The target, a bacterial nucleotidyltransferase domain-containing protein: MIKQKYQKELNKLSKQIIENYKPEKIILFGSLANGKIGEDSDIDLLVVKNTKKDYWQRVKDISKAIGNISIDVPKDIINITPKELKHRLSIGDYFVKDIINHGKVIYEKH

The starting design, a 78-residue minibinder: MSEEEEKLERKQFELELRLYKLFKRFIERKKGGANDGPEEAFAKYMTGKMTFDEFIKAFSKYPELKEEYEKILREVMQ

Structure prediction before any mutation:
Amino acid sequence: MIKQKYQKELNKLSKQIIENYKPEKIILFGSLANGKIGEDSDIDLLVVKNTKKDYWQRVKDISKAIGNISIDVPKDIINITPKELKHRLSIGDYFVKDIINHGKVIYEKH
Amino acid sequence: MSEEEEKLERKQFELELRLYKLFKRFIERKKGGANDGPEEAFAKYMTGKMTFDEFIKAFSKYPELKEEYEKILREVMQ
Repeated sequence: MIKQKYQKELNKLSKQIIENYKPEKIILFGSLANGKIGEDSDIDLLVVKNTKKDYWQRVKDISKAIGNISIDVPKDIINITPKELKHRLSIGDYFVKDIINHGKVIYEKH
Repeated sequence: MSEEEEKLERKQFELELRLYKLFKRFIERKKGGANDGPEEAFAKYMTGKMTFDEFIKAFSKYPELKEEYEKILREVMQ
């Protein structure tokens, strides 16, 4: 079933990020978090890590952490630090607000 | 919180989701010929140093995005 395929791919992707990037938290958002999975659905992840690296370096580090594994569904990974997340919430950012309120935390360190 | 307010917030979320993905793909496609402006704006938005309105304005000068941007607006907002 398409839902089981997405779950397998989600587990594969998140495992690589957890083991090799070592974030504080991963939040699933978008259609997969809502349970409304279609053939064109993306895996949408917000990866939270406390780091001093800039945004694009973090993108490169996450790409390296995923490595060469084959993910058979579309994916979209965004990153943020805890400080940046707190700031975006404080200024009324609807995007991160919705992710926090309606997303599914699939990993939290400790 | 009213049902109308929650509906509007979900529309805003969907708009931001669709547009950030559009702009991200634009940056990725332009890698060989792109300047640093779009990448810097994207990073500023993602890190909270730029509002969504400022983010939209930073990408408004690229005519190749205009048709897709307007399509997203129509589909999400009405």

The site combined aromatic and aliphatic side chains (Phe29, Tyr55, Trp56, Ile78, Tyr94, Phe95) with acidic ones (Asp42, Asp44, Asp76, Asp93, Asp98). The binder's first helix ran from the target's Tyr94 and Phe95 past Asp76, while its second lay against the target's Tyr55 and Trp56. All structures and effects described here came from computation, not experiment. Each round altered the best design so far, called the parent.

## Round 1: R10Q, I27D, E39L

With R10Q, I27D and E39L in place, predicted binding was far weaker than for the starting design, which remained the parent. The binder's Arg10 had formed a salt bridge with the target's Asp98, while Ile27 and Glu39 had rested against the target's Trp56. The variant could not be placed reliably. Putting a carboxylate beside an indole ring may have been costly, but the changes were not separated.

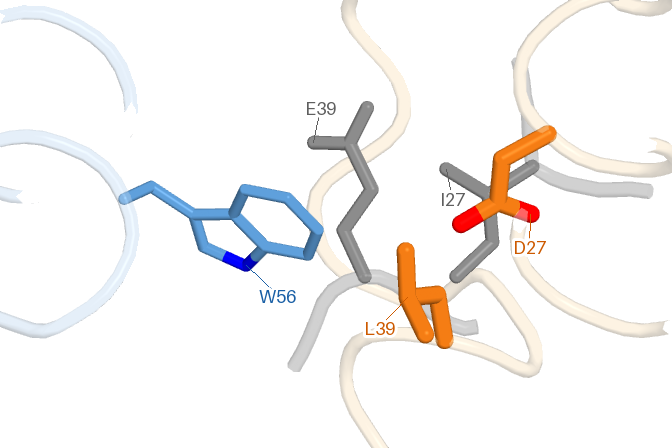
E39L and I27D near Trp56, with the variant laid onto the parent's pose, old side chains gray, new ones orange and target residues blue. In every panel, a dashed line is a polar contact in that particular model; the discussion ignores those that don't recur across predictions.

## Round 2: P38A

Predicted binding, given P38A, rose, and this design became the parent. Neither proline nor alanine at this position in the second helix made lasting contact with the target. Elsewhere, the binder's Phe13 gained the target's Ile99, and Tyr20 lost the target's Phe95. Alanine suits a helical backbone, so the benefit may have been indirect.

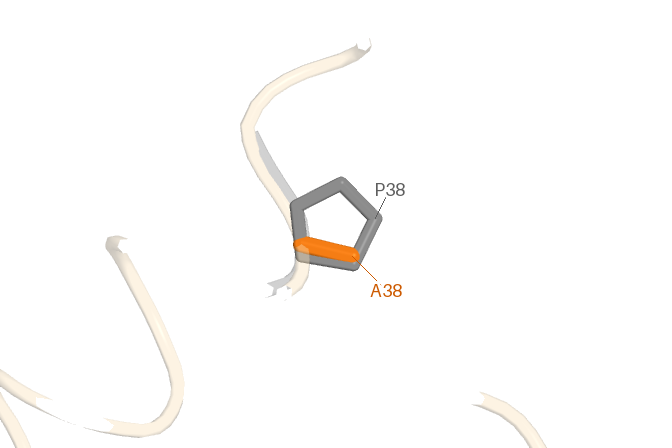
P38A, with no target residue near enough to be drawn.

## Round 3: F13H, Y20I, E39F

F13H, Y20I and E39F together appeared highly detrimental to predicted binding and were dropped. The binder's Phe13 had nestled among the target's Phe29, Phe95, Asp98 and Ile99. Histidine hydrogen-bonded to Asp98 but lost Phe29 and Ile99. Ile20 traded tyrosine's contacts with the target's Asp76 and Ile78 for Phe95, while Phe39 kept the hold on the target's Trp56. Either set of losses could have mattered.

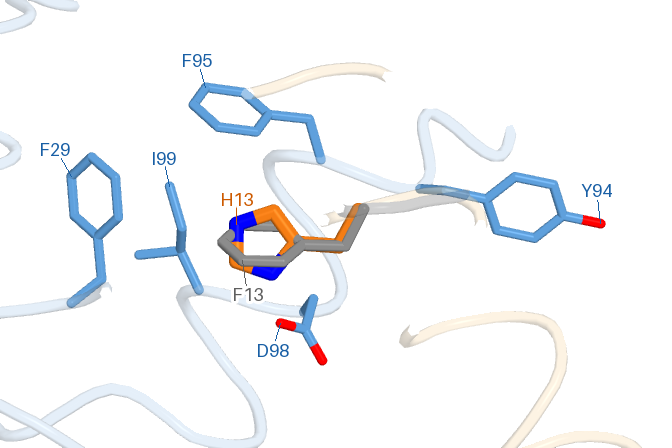
F13H among the target's Phe29, Phe95, Asp98 and Ile99.

## Round 4: F13K, Y20K, E39F

With F13K, Y20K and E39F, modelled binding was much weaker, and the parent stood. The binder's Lys13 and Lys20 formed salt bridges with the target's Asp98 and Asp76, respectively, and Phe39 still met the target's Trp56. However, Lys13 gave up the target's Phe29, Phe95 and Ile99. The charge pairs may not have repaid that lost hydrophobic packing.

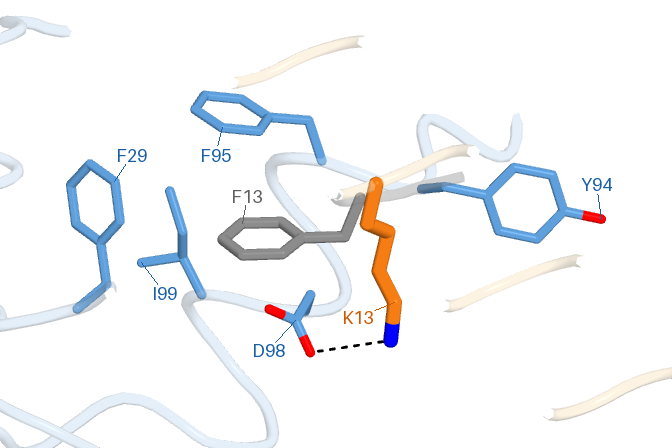
F13K beside the target's Phe29, Tyr94, Phe95, Asp98 and Ile99.

## Round 5: E16W

Computed binding stayed level given E16W, which was not kept. The binder's Glu16 had lain on the target's Phe95, close to the like charge of Asp93. Tryptophan kept the packing and removed that charge, but the binder's Lys24 lost its hydrogen bond to the target's Ile77 backbone. Gains and losses may have cancelled.

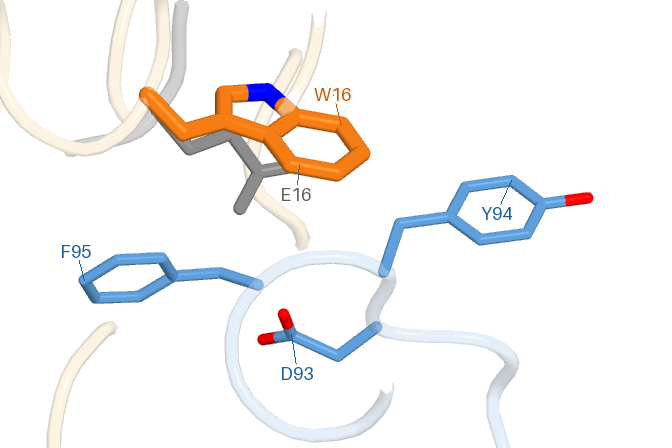
E16W near the target's Asp93, Tyr94 and Phe95.

## Round 6: Y20R

Y20R appeared inconsequential for predicted binding, leaving the parent unchanged. Arginine replaced tyrosine's hydrogen bond to the target's Asp76 with a salt bridge and still leaned on Ile78. Meanwhile the binder's Lys24 lost its links to the target's Asp76 and Ile77, so one basic residue may simply have displaced another.

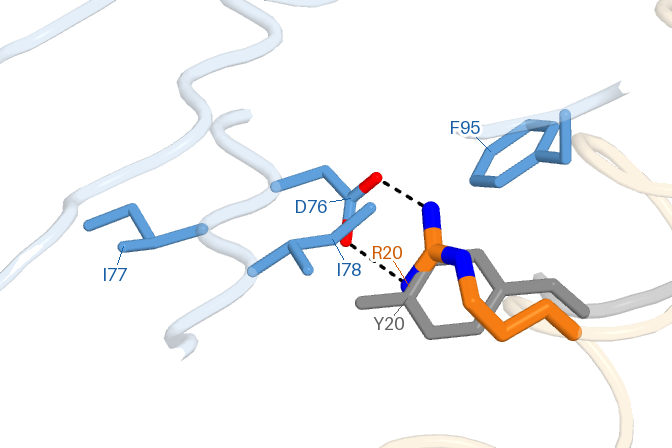
Y20R beside the target's Asp76, Ile77 and Ile78.

## Round 7: Q12D

With Q12D, expected binding was about the same, and the parent was retained. The binder's Gln12 had touched the target's Tyr94. The shorter aspartate did not, and the binder's Glu9 also left that ring, suggesting that this edge of the site contributed little.

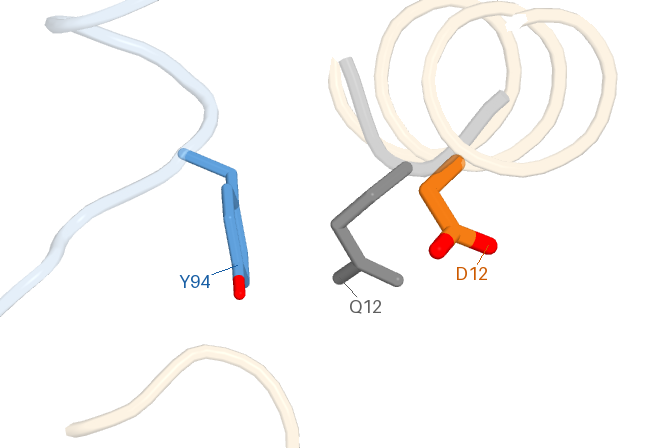
Q12D next to the target's Tyr94.

## Round 8: E9K, Y20R, M46A

Given E9K, Y20R and M46A, predicted binding rose, making this the new parent. The binder's Lys9 only grazed the target's Tyr94 and lacked glutamate's salt bridge to Lys97. Arg20 paired with the target's Asp76, which Lys24 released. Ala46 lost methionine's reach to the target's Ile78 but kept the Tyr55 contact and the backbone hydrogen bond to Arg88. Since Y20R alone had been neutral, the gain probably involved the other changes or their combination, though the contacts did not explain it.

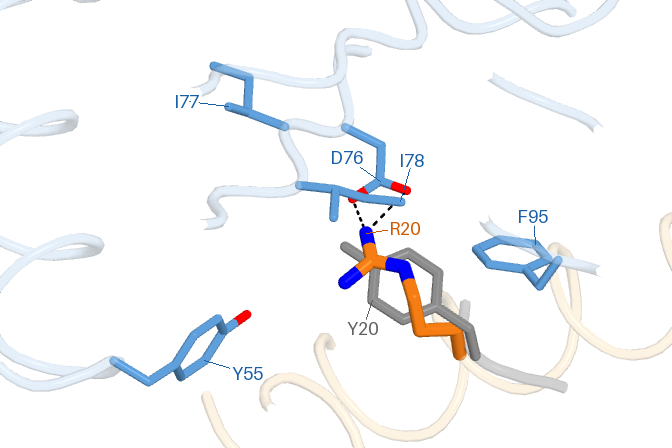
Y20R with the target's Tyr55, Asp76 and Ile78.

## Round 9: R20T, K24Q, E39P

R20T, K24Q and E39P appeared detrimental to modelled binding and were discarded. The binder's short Thr20 lost arginine's contacts with the target's Asp76 and Ile78. Gln24 moved from the target's Ile77 backbone to Tyr55 and Trp56, and Pro39 preserved the Trp56 contacts. Lost reach at position 20 was a plausible, unisolated cause.

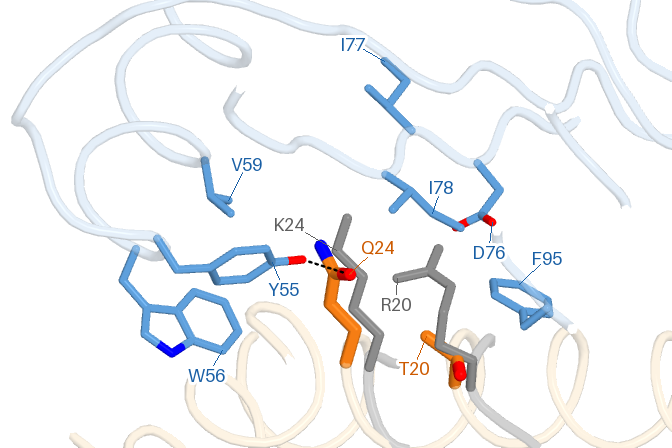
K24Q and R20T near the target's Tyr55, Trp56, Asp76 and Ile78.

## Round 10: E39R

With E39R in place, predicted binding matched that of the parent, which was kept. Like glutamate, the binder's arginine lay against the target's Trp56 and hydrogen-bonded to it through the backbone. A main-chain bond needs no particular side chain, which may explain why reversing the charge was tolerated.

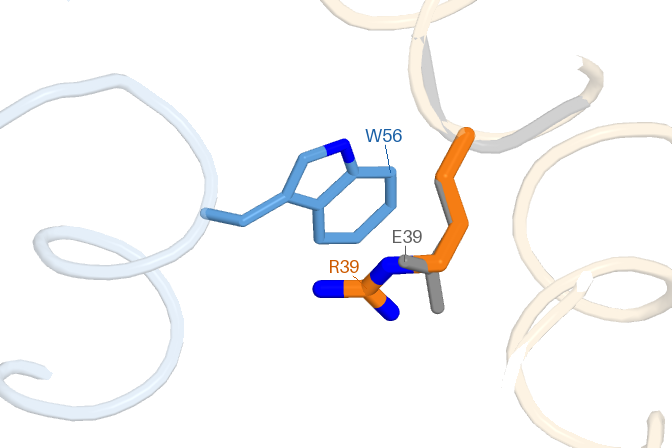
E39R against the target's Trp56.

## Round 11: I27F, A43T, A46N

Computed binding dropped sharply given I27F, A43T and A46N, and none was carried forward. The binder's Phe27 still met the target's Trp56, and Asn46 kept alanine's contacts. Thr43 exchanged packing on the target's Tyr55 for a hydrogen bond to Trp56, while the binder's Glu39 lost its backbone bond to that residue. Each new side chain was larger, so crowding around these rings was possible.

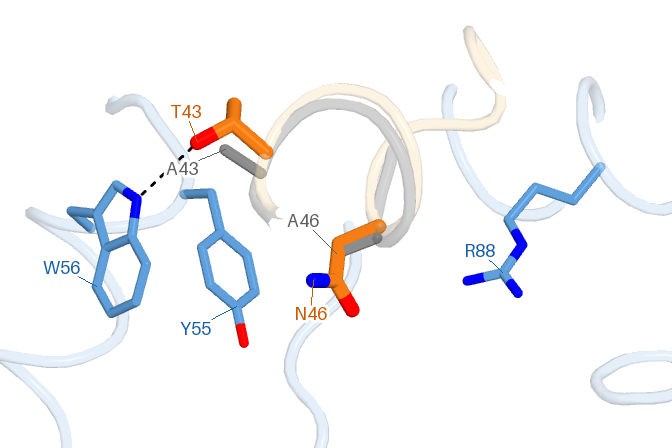
A46N and A43T beside the target's Tyr55, Trp56 and Arg88.

## Round 12: Q12K

Q12K appeared to make no difference to predicted binding and was not adopted. In this parent, the binder's Gln12 had no stable partner, whereas lysine reached the target's Tyr94. Adding this contact mattered as little as removing it had in round 7.

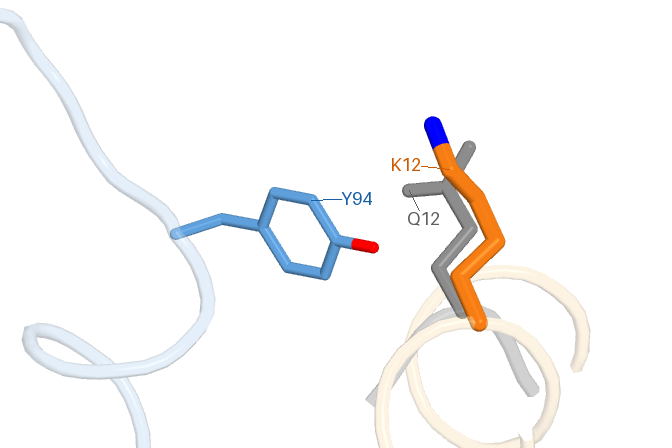
Q12K next to the target's Tyr94.

## Round 13: R20Y, A46M, L65V

With R20Y, A46M and L65V, modelled binding was far weaker, so the parent stayed. The binder's Tyr20 swapped the salt bridge to the target's Asp76 for packing and a hydrogen bond to the Ile77 backbone, and Met46 regained the target's Ile78. Position 65, in the fourth helix, stayed off the target. The two reversions may have undone the earlier gain, or valine may have disturbed the binder's fold. The contacts did not settle it.

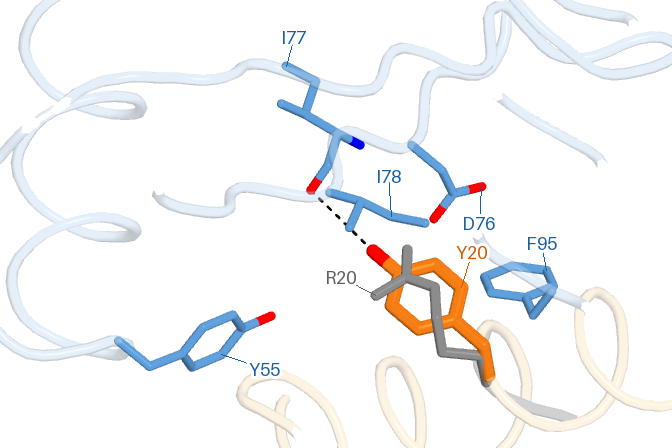
R20Y beside the target's Asp76, Ile77 and Ile78.

## Round 14: L17W, E39V, T47Y

Given L17W, E39V and T47Y, expected binding fell steeply, and the variant was set aside. The binder's Leu17 had sat against the target's Phe29 and Phe95, Glu39 against Trp56, and Thr47 against Glu84. No dependable arrangement of the complex emerged. The large rings may not have fitted where leucine and threonine had.

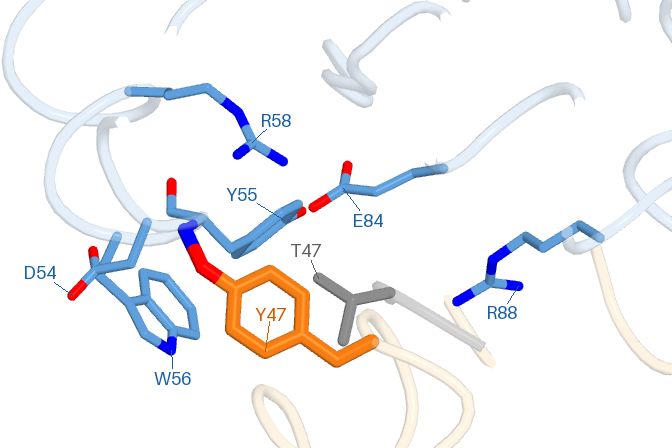
T47Y near the target's Tyr55, Arg58, Glu84 and Arg88.

## Round 15: Y45W

Y45W appeared strongly detrimental to predicted binding and was not kept. The binder's Tyr45 had only brushed the target's Arg88 and Phe95, and tryptophan brushed Arg88 alone. Yet the binder's Arg20 lost its salt bridge to the target's Asp76, while Glu16 gained one to Arg88. The bulkier ring may have shifted its neighbours despite making little contact itself.

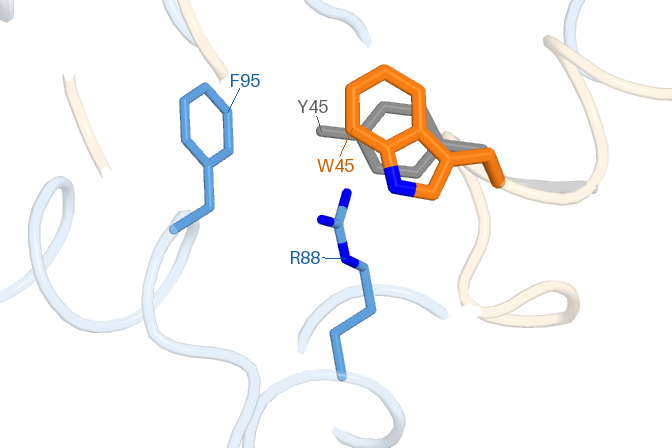
Y45W near the target's Arg88 and Phe95.

## Round 16: Q12A, K24Q, I27L

With Q12A, K24Q and I27L, computed binding was about the same, and the parent remained. The binder's Ala12 stayed off the target, and Leu27 took over isoleucine's packing on the target's Trp56. Gln24 lost the hydrogen bond to the target's Ile77 backbone and scarcely met Asp76, suggesting that this bond was dispensable.

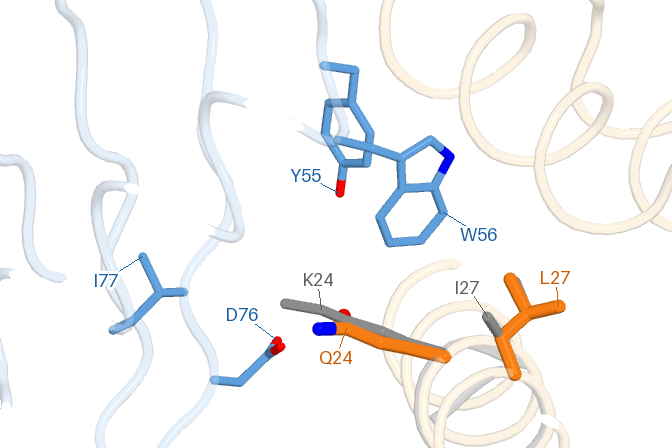
K24Q and I27L near the target's Trp56, Asp76 and Ile77.

## Round 17: F13W, I27L, G48E

Predicted binding, given F13W, I27L and G48E, dropped greatly, and the parent was kept. The binder's Trp13 added hydrogen bonds to the target's Phe95 backbone and Asp98 but lost Ile99, and Leu17 lost the target's Phe29. The binder's Glu48 replaced glycine's backbone bond to the target's His87 with a salt bridge to Arg88, close to the like-charged Asp93. Leu27 still touched the target's Trp56 and had been tolerated in round 16, so the other changes were likelier causes.

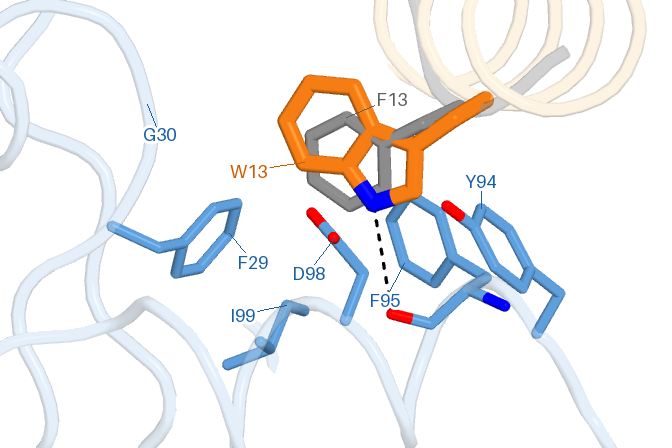
F13W among the target's Phe29, Tyr94, Phe95, Asp98 and Ile99.

## Round 18: K21P

K21P appeared detrimental to modelled binding and was discarded. The binder's Lys21 had formed salt bridges with the target's Asp42 and Asp44, whereas proline retained only the packing on Asp76. The binder's Phe13 and Leu17 also lost the target's Phe29 and Phe95, respectively. Both the missing charge and a distorted helix could have contributed.

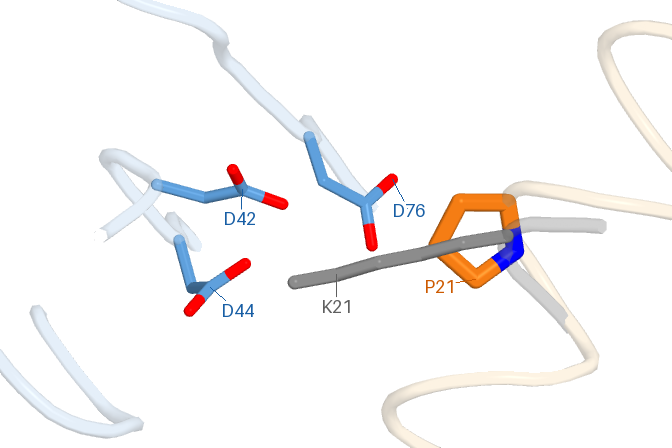
K21P facing the target's Asp42, Asp44 and Asp76.

## Round 19: K21Q, K24P, E39Q

With K21Q, K24P and E39Q in place, predicted binding was far weaker, and the parent stood. The binder's Lys21 had engaged the target's aspartates, Lys24 its Ile77 backbone, and Glu39 its Trp56. The variant's position on the target was too uncertain to assign contacts. Losing the charge at 21 while inserting a mid-helix proline was a plausible explanation.

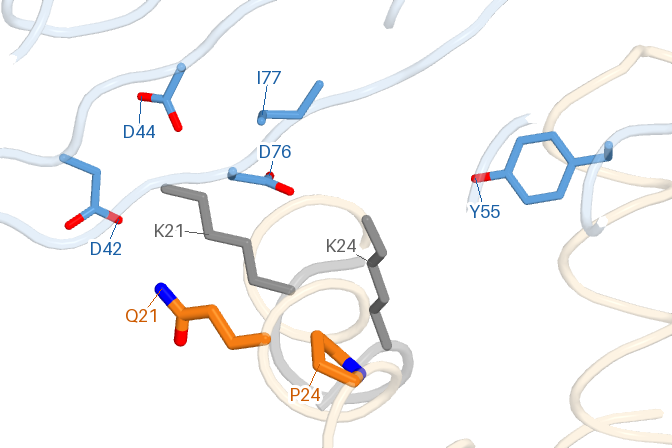
K21Q and K24P near the target's Asp42, Asp44, Asp76 and Ile77.

## The final design and its target

The best design came from round 8. It carried E9K, Y20R, P38A and M46A, had a confidently modelled interface, and was predicted to bind better than the start.

Its sequence: MSEEEEKLKRKQFELELRLRKLFKRFIERKKGGANDGAEEAFAKYATGKMTFDEFIKAFSKYPELKEEYEKILREVMQ

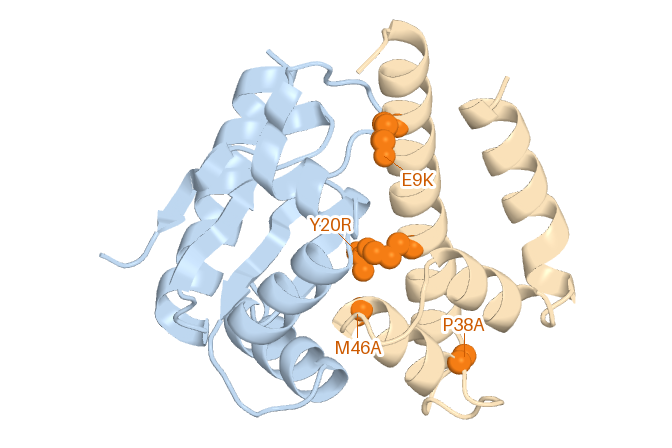
The final complex, with the target pale blue, the binder pale orange and side chains that differ from the start as orange spheres.

The predictions favored hydrophobic side chains of the original size at binder positions 13 and 17, phenylalanine and leucine, against the target's Phe29 and Phe95. For the target's acidic patch, they favored lysine at 21, facing Asp42 and Asp44, and a long side chain at 20 that reached Asp76 and Ile78, with arginine in the best design.

Around the target's Tyr55 and Trp56, the favored binder had isoleucine or leucine at 27, Phe42, and small alanines at 43 and 46. Backbone hydrogen bonds from binder positions 39, 46 and 48 completed this side of the interface, and alanine was preferred to proline at 38. Position 12 tolerated varied side chains, and 39 accepted either charge.

The predictions argued against tryptophan at 45 and proline at 21. Less certainly, because the changes came in groups, they disfavored replacing Phe13, shortening residue 20, placing a charge at 27 or a proline at 24, and enlarging residues 17, 43 and 46 to 48. New hydrogen bonds and salt bridges were no guarantee of better predicted binding when existing packing was lost.